# Fitting a minibinder to a Streptomyces DUF6924 protein

A phenylalanine on a loop of the target offers its aromatic ring to the binder, with acidic residues and a partly hydrophobic helix nearby. The target is a DUF6924 domain-containing protein from Streptomyces, possibly just one domain of it.

Target sequence: MSEGLATRGEFDAVVIRTDYTDERAWRALAATLPPHVHVVDDPSWSGATVDRVLTATRDAEDLSVVFLADTTTTHSRPPALLAVTTLTREDCEDAEDHARLTESGPTFRTTPAGVPDIHANLSLGNLGFEEYAAWAGESPDGVYRSA

Starting binder: HLSEEEALELFDIIEVLSEEYKEKIKELIAEADKAGDDPDRLKKLKKLKDYREAKKDEARELRKNGYVYDALDTLINVFYTVKFIVDNLPFQPR

The two are predicted to dock like this:
């Protein structure tokens, strides 16, 4: 585990910046993040794919979701982080379970204010990733917002 | 800019607040245990409880050894980590 993840506290939410093309947009987004979120802001992550992010976070303790600040995040109004499940096919005992848990896709979009809600409830298993993904899909713009 | 005396006073305040979250986690564990239908959630709640206790003990050891600012930082970090999670959970299971 490297590239700014080594200093993550065991139960910290994680935002990884993957778009480095617009510093002003990033700073505006970062100012809206909730306090006590572990932010990875290192150009080595520029353009990183979801697969690369999942590979890098595979060994992180108690990490159920990762949030990406990608090109869409910095160019959308309102900003929309990409929530990515850390659940893999190997983490599920059968293909039917994996298909159900990812039936609304392995990612969904969320406002930055949604990060604490999603992180807390996924970290403790109160809610499933697929529930948040479905709720995001019910929004007109596909973006989850906490109630 | 805190003096050591001020940092110790703040440490004592945060310790009291941290104990309130210990009780909230115990309530969540008791509810999960009673429900009996989600052993993963119960295990994760117990892990969170143990994490808080271990970091609190670490902070108290730092304080005992004279590392006052490191002790305060350790205690504040774990307090907010736990608060960040607990405050965003409903007390009702899914």
């Amino acid at each position: 585990m490297s590239e700014g993840l080594a200093t993550r506290g065991e139960f910290d939410a994680v935002v990884i910046r993957t778009d480095y093309t617009d510093e002003r947009a990033w700073r505006a987004l970062a100012a809206t993040l909730p306090p006590h979120v572990h932010v990875v802001d290192d150009p080595s992550w520029s353009g990183a794919t979801v697969d690369r992010v999942l590979t890098a976070t595979r060994d992180a303790e108690d990490l159920s979701v990762v949030f990406l600040a990608d090109t869409t995040t910095t160019h959308s109004r309102p900003p929309a982080l990409l929530a990515v499940t850390t659940l893999t096919r190997e983490d599920c005992e059968d293909a039917e379970d994996h298909a159900r848990l990812t039936e609304s896709g392995p990612t969904f979009r969320t406002t930055p204010a949604g990060v604490p809600d999603i992180h807390a409830n996924l970290s403790l298993g109160n809610l499933g990733f697929e529930e948040y993904a479905a709720w995001a899909g019910e929004s007109p713009d596909g973006v989850y917002r906490s109630a | 800019h805190l003096s050591e005396e001020e940092a110790l006073e703040l440490f004592d305040i945060i310790e009291v607040l941290s104990e309130e979250y210990k009780e909230k986690i115990k309530e969540l564990i008791a509810e999960a245990d009673k429900a009996g239908d989600d052993p993963d959630r119960l295990k994760k709640l117990k892990k969170l409880k143990d994490y808080r206790e271990a970091k609190k003990d670490e902070a108290r050891e730092l304080r005992k050894n004279g590392y006052v600012y490191d002790a305060l930082d350790t205690l504040i970090n774990v307090f907010y980590t736990v608060k960040f999670i607990v405050d965003n959970l409903p007390f009702q299971p899914r």

The binder has 94 residues and meets the target mainly through its second and third helices. All structures here, and every verdict on whether a mutation helps, hurts or makes no difference, are computed rather than measured. Each mutant is made from the best binder so far, called the parent, and compared with it.

## 1. Position 88

Asn88, on the binder's third helix, rests against the target's Pro116 and Asp117 and makes a backbone hydrogen bond to its Asn121. What happens on changing asparagine 88 to leucine?

Prediction: The mutant is a poorer predicted binder, so the parent stays. No reliable model of the complex emerges, but a hydrophobic side chain may suit the charged Asp117 less well than an amide does.

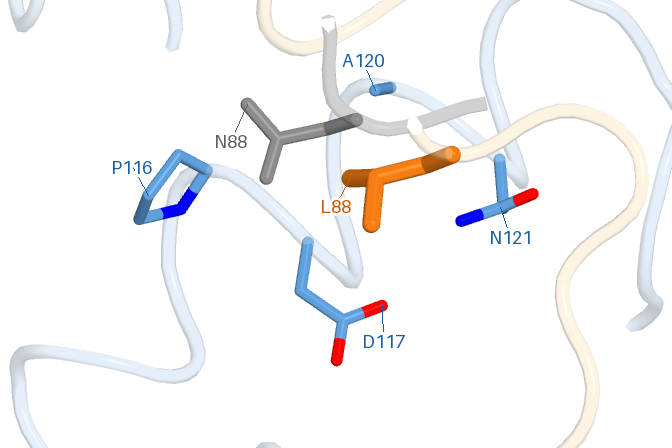
Asparagine 88 to leucine, with the old side chain gray, the new one orange, and target residues Pro116, Asp117, Ala120 and Asn121 blue. In every panel, a dashed line is a polar contact in that particular model; the description keeps to bonds found in a majority of the models.

## 2. Positions 77 and 89

The binder's Asn77, on the third helix, grazes target His36, while its loop residue Leu89 lies against target Ala120, Asn121 and Leu124. What follows from changing asparagine 77 to aspartate and leucine 89 to lysine?

Prediction: The pair gives a poorer predicted binder whose placement is uncertain. Lysine may be unwelcome on a largely hydrophobic patch, though either mutation could be responsible.

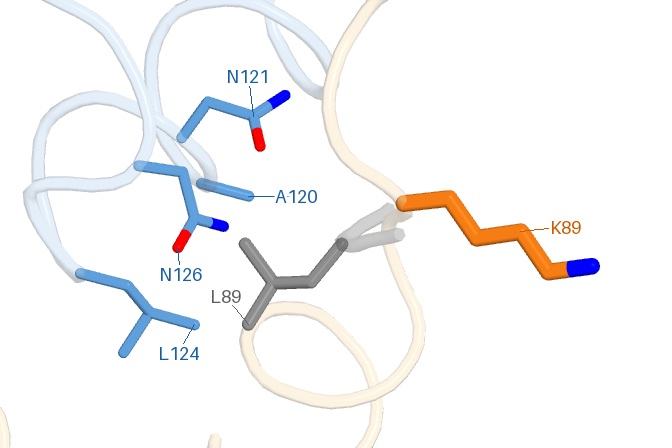
Leucine 89 to lysine, with target Ala120, Asn121, Leu124 and Asn126.

## 3. Position 81

Thr81, on the binder's third helix, touches the target's loop phenylalanine, Phe11. How does changing threonine 81 to asparagine fare?

Prediction: This is a poorer predicted binder, with no trustworthy pose. Threonine has a methyl group that asparagine lacks, which probably makes it the better neighbor for an aromatic ring.

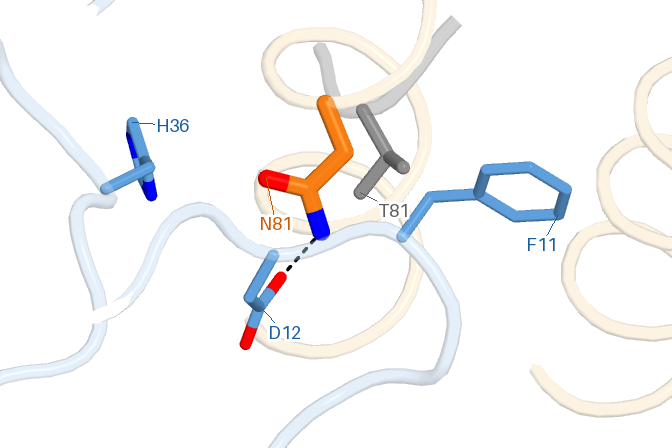
Threonine 81 to asparagine, with target Phe11, Asp12 and His36.

## 4. Position 88

The parent still has Asn88 beside the target's Pro116 and Asp117. What about changing asparagine 88 to aspartate, similar in shape but negatively charged?

Prediction: Aspartate makes a poorer predicted binder. Its contacts cannot be modelled with confidence, but repulsion from Asp117 is a plausible cause.

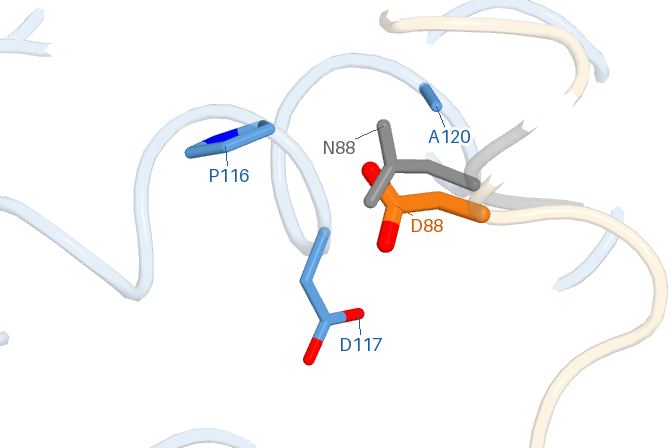
Asparagine 88 to aspartate, with target Pro116, Asp117 and Ala120.

## 5. Position 77

The binder's Asn77 only just reaches target His36. What does lengthening it, asparagine 77 to glutamine, do?

Prediction: The mutant is a comparable predicted binder and is not carried forward. Gln77 hydrogen-bonds to target Asp12. Elsewhere, binder Tyr80 gains target Pro35, and binder Phe84 gains target His36 but leaves Ala13, Val37 and His119. These gains and losses may cancel.

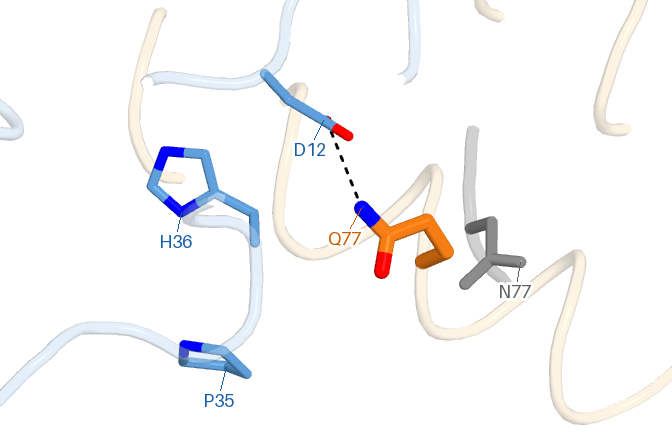
Asparagine 77 to glutamine, with target Asp12, Pro35 and His36.

## 6. Position 47

Lys47, on the binder's second helix, forms salt bridges with target Glu10 and Asp62 and leans on Phe11 and Asp62. Does changing lysine 47 to arginine matter?

Prediction: It yields about as good a predicted binder, and lysine stays. Arginine keeps both salt bridges and adds one to target Glu61, but gives up the close packing. Either positive side chain seems to suit this acidic patch.

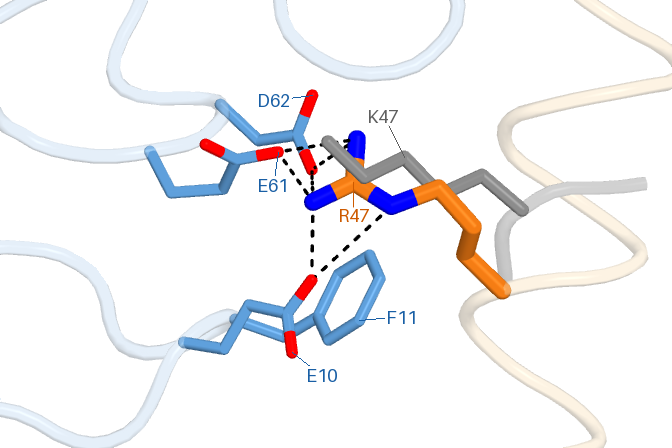
Lysine 47 to arginine, with target Glu10, Phe11, Glu61 and Asp62.

## 7. Positions 41 and 91

Arg41, on the binder's second helix, touches and hydrogen-bonds to target Asn126. The binder's loop residue Phe91 has no lasting contact with the target. What comes of changing arginine 41 to histidine and phenylalanine 91 to proline?

Prediction: A far better predicted binder results, and it becomes the parent. His41 hydrogen-bonds to the backbone of target Leu124 and fits against Leu124, Gly125 and Asn126, while binder Leu45 now meets Leu124 too. Pro91 makes no steady contact. The compact histidine may let the helix settle closer, but proline could also help by stiffening its loop, and the credit cannot be divided.

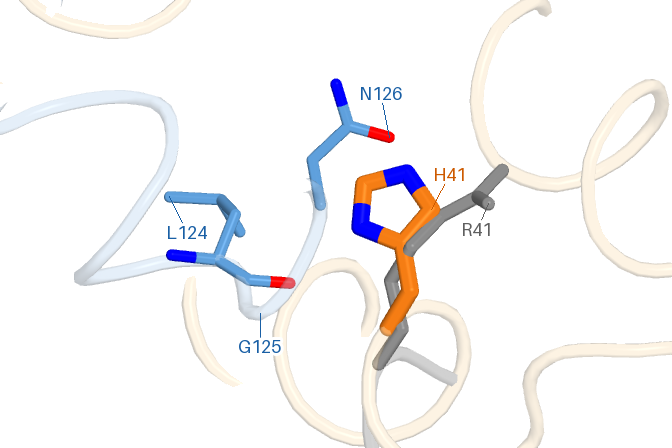
Arginine 41 to histidine, with target Leu124, Gly125 and Asn126.

## 8. Positions 45 and 89

The binder's Leu45, on the second helix, and Leu89 both touch target Leu124, with Leu89 also covering Ala120 and Asn121. What happens with leucine 45 to proline and leucine 89 to phenylalanine?

Prediction: The mutant is a far poorer predicted binder. Pro45 hardly reaches Leu124, and Phe89 keeps Leu124 but trades Ala120 and Asn121 for target Asn126. Binder His41 loses its hydrogen bond and its contact with Asn126. Proline may distort the helix, the ring may fit badly, or both.

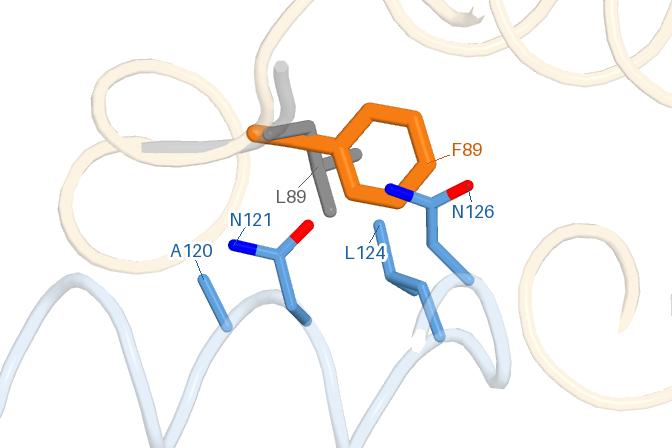
Leucine 89 to phenylalanine, with target Ala120, Asn121, Leu124 and Asn126.

## 9. Positions 40 and 45

On the binder's second helix, Asp40 brushes target Leu124 and Gly125, and Leu45 sits against Leu124. What is the effect of aspartate 40 to glycine together with leucine 45 to glutamate?

Prediction: Together they make a poorer predicted binder. Gly40 has no stable contact and Glu45 only skims Leu124, although binder His41 gains a hydrogen bond to target Asn126. Lost hydrophobic packing could explain the result, as could glycine loosening the helix.

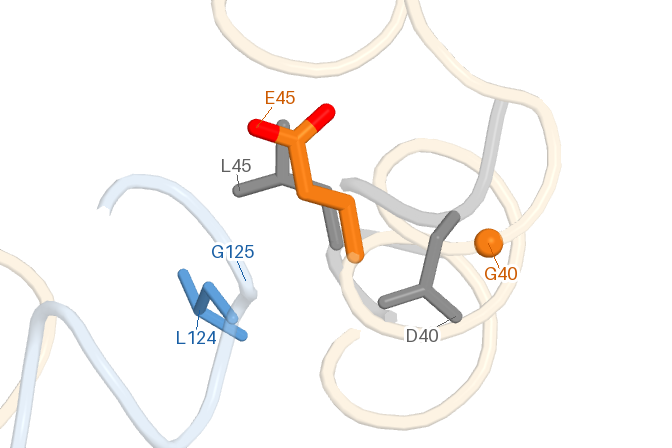
Leucine 45 to glutamate and aspartate 40 to glycine, with target Leu124 and Gly125.

## 10. Position 45

The parent's Leu45 meets target Leu124, one hydrocarbon against another. How does changing leucine 45 to glutamine turn out?

Prediction: Glutamine gives a poorer predicted binder. It hydrogen-bonds to the backbone of Leu124, and binder His41 exchanges packing against target Asn126 for a hydrogen bond. Farther away, binder Lys47 leaves target Phe11, and binder Thr81 loses a hydrogen bond to target Asp12. The new polar contacts apparently do not replace what leucine provides.

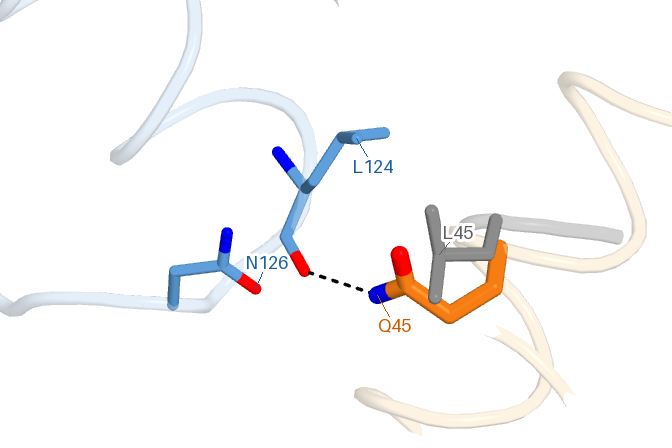
Leucine 45 to glutamine, with target Leu124 and Asn126.

## 11. Position 41

The binder's His41 lies along target Leu124, Gly125 and Asn126, hydrogen-bonded to the Leu124 backbone. What does a different ring, histidine 41 to phenylalanine, do here?

Prediction: The result is a poorer predicted binder. Phe41 still touches Leu124 and Asn126 but loses Gly125 and the hydrogen bond. This suggests that histidine's ring nitrogen, and perhaps its smaller size, matter.

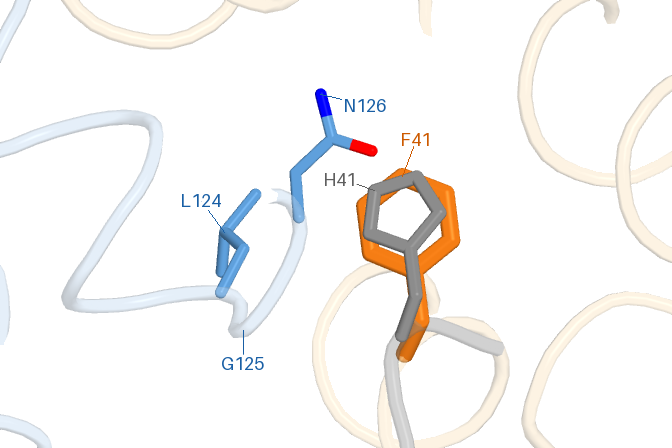
Histidine 41 to phenylalanine, with target Leu124, Gly125 and Asn126.

## 12. Positions 45 and 85

Binder Leu45 contacts target Leu124, and Ile85, on the binder's third helix, spans target Phe11, Ala120 and Leu124. What follows from leucine 45 to alanine and isoleucine 85 to valine?

Prediction: This mutant is a far poorer predicted binder and cannot be placed reliably. Both mutations remove hydrophobic bulk, possibly leaving gaps around Leu124, but their separate effects are unknown.

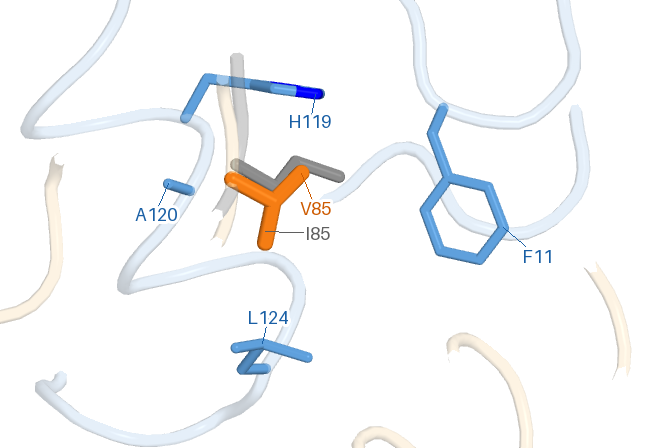
Isoleucine 85 to valine, with target Phe11, His119, Ala120 and Leu124.

## 13. Positions 51 and 88

Tyr51, on the binder's second helix, rests on target Glu10 and Phe11, and binder Asn88 adjoins target Pro116 and Asp117. How do tyrosine 51 to phenylalanine and asparagine 88 to isoleucine fare?

Prediction: They produce a far poorer predicted binder, without a dependable structure. That agrees with the other replacements of Asn88, though losing the tyrosine hydroxyl may also contribute.

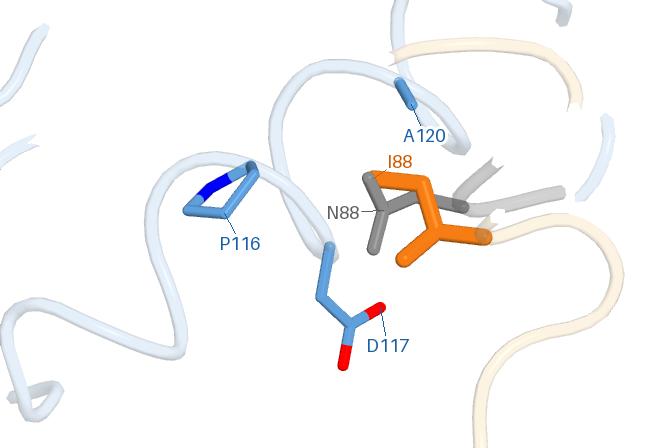
Asparagine 88 to isoleucine, with target Pro116, Asp117 and Ala120.

## 14. Positions 48 and 85

The binder's Leu48, on the second helix, and Ile85 both press on target Phe11, and Ile85 also reaches Ala120 and Leu124. What about leucine 48 to valine with isoleucine 85 to valine?

Prediction: The double mutant is a far poorer predicted binder, and its pose is unresolved. The shorter valines may fail to cover Phe11, and valine is less favorable in a helix. Neither mutation can be blamed alone.

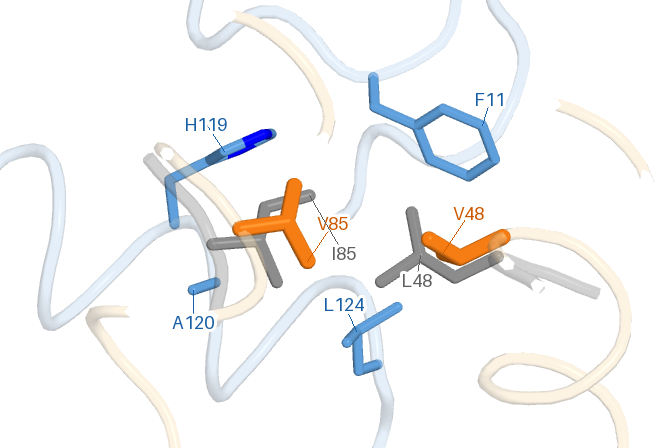
Isoleucine 85 to valine and leucine 48 to valine, with target Phe11, His119, Ala120 and Leu124.

## 15. Position 84

Phe84, on the binder's third helix, contacts target Ala13, His36, Val37, Pro116 and His119. What happens on changing phenylalanine 84 to asparagine?

Prediction: The mutant is a better predicted binder and becomes the parent. In place of the ring's broad packing, Asn84 makes a hydrogen bond to the backbone of target Pro35. It may satisfy an exposed backbone group or relieve crowding, though the contacts alone do not explain why the trade pays.

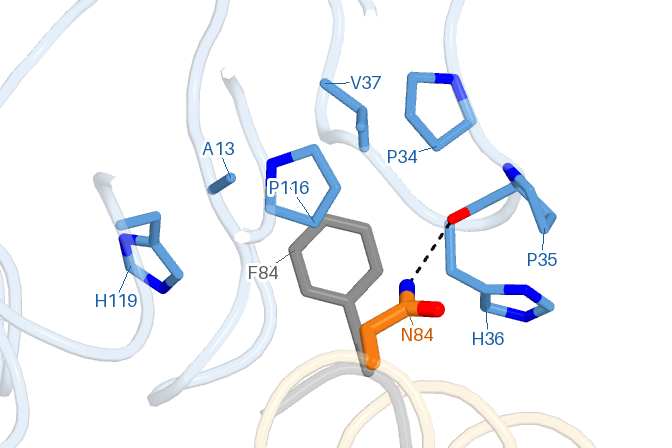
Phenylalanine 84 to asparagine, with target Ala13, Pro35, His36, Val37, Pro116 and His119.

## 16. Position 40

In this parent, Asp40 makes only glancing contact with target Gly125. What does changing aspartate 40 to leucine do?

Prediction: Leucine makes a better predicted binder and is carried forward. It settles against Gly125. Glycine leaves its backbone accessible, and a nonpolar side chain can probably cover it at less cost than a carboxylate, which must shed water.

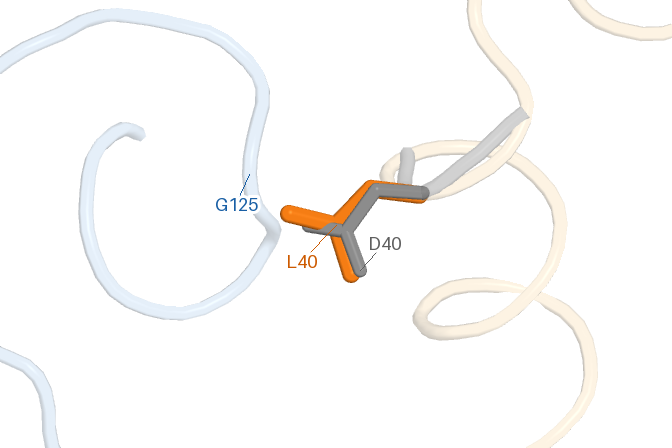
Aspartate 40 to leucine, with target Gly125.

## 17. Position 89

The binder's Leu89 still lies across target Ala120, Asn121 and Leu124. How does leucine 89 to tyrosine compare?

Prediction: It is a far poorer predicted binder. Like phenylalanine before it, Tyr89 touches target Leu124 and Asn126 and leaves Ala120 and Asn121. Binder Leu45 gains contact with Leu124, but binder Leu40 and His41 both lose target Gly125, and His41 also loses Asn126. A large ring here seems to disturb the neighboring interface.

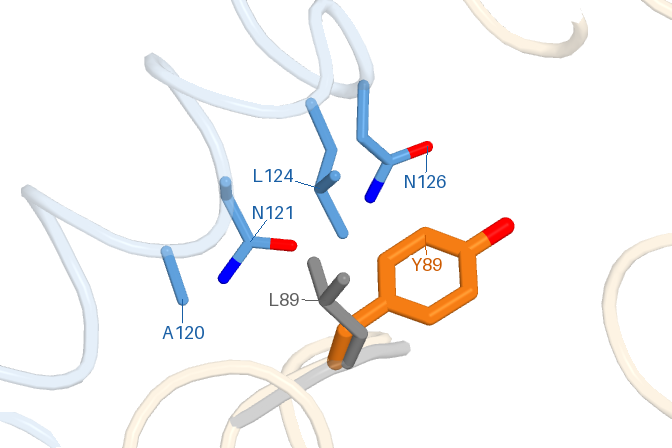
Leucine 89 to tyrosine, with target Ala120, Asn121, Leu124 and Asn126.

## 18. Position 76

Ile76, on the binder's third helix, lightly brushes target His36. What is the effect of isoleucine 76 to alanine?

Prediction: The mutant is a similar predicted binder, and the parent stays. Ala76 has no persistent contact, and binder Tyr80 slips off target Pro35. Position 76 appears to be peripheral.

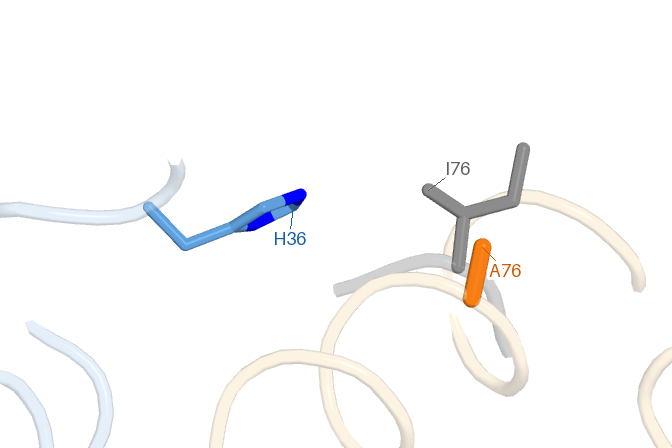
Isoleucine 76 to alanine, with target His36.

## What this target wants

The best design overall is mutant 16, a far better predicted binder than the start, with a confidently modelled interface. It carries aspartate 40 to leucine, arginine 41 to histidine, phenylalanine 84 to asparagine and phenylalanine 91 to proline.

Final binder: HLSEEEALELFDIIEVLSEEYKEKIKELIAEADKAGDDPLHLKKLKKLKDYREAKKDEARELRKNGYVYDALDTLINVFYTVKNIVDNLPPQPR

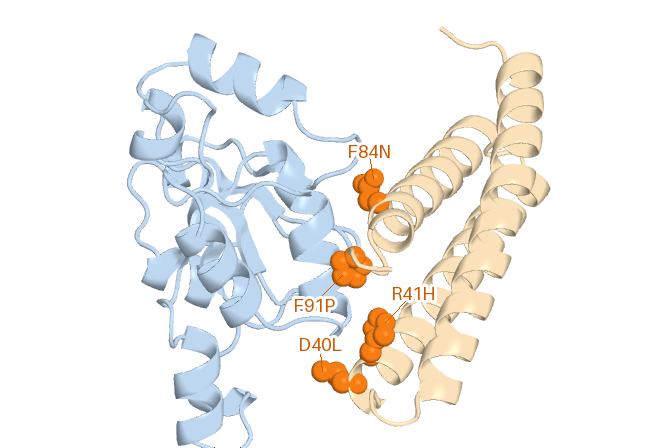
The final complex, with the target pale blue, the binder pale orange and the side chains that differ from the start as orange spheres.

The predictions favor a closely fitted, mostly hydrophobic center. The binder's Leu48, Tyr51, Thr81 and Ile85 surround target Phe11, while its Ile85 and Leu89 cover target Ala120 and Leu124. Leucine is also preferred at binder position 45, although its contact with Leu124 comes and goes between models.

Along the target's loop at Gly125 and Asn126, they favor leucine at binder position 40 and a compact hydrogen-bonding ring, histidine, at 41. Binder Pro91 touches target Asn121 and Leu127 in the final model, but its own contribution is untested. Small neutral amides are favored at binder positions 84 and 88, and either lysine or arginine serves at 47, facing target Glu10, Glu61 and Asp62.

In the binder, the predictions argue against aromatic rings at 89, phenylalanine at 41, polar replacements at 45, asparagine at 81, and hydrophobic or acidic residues at 88. They also disfavor shortening Ile85 together with Leu45 or Leu48.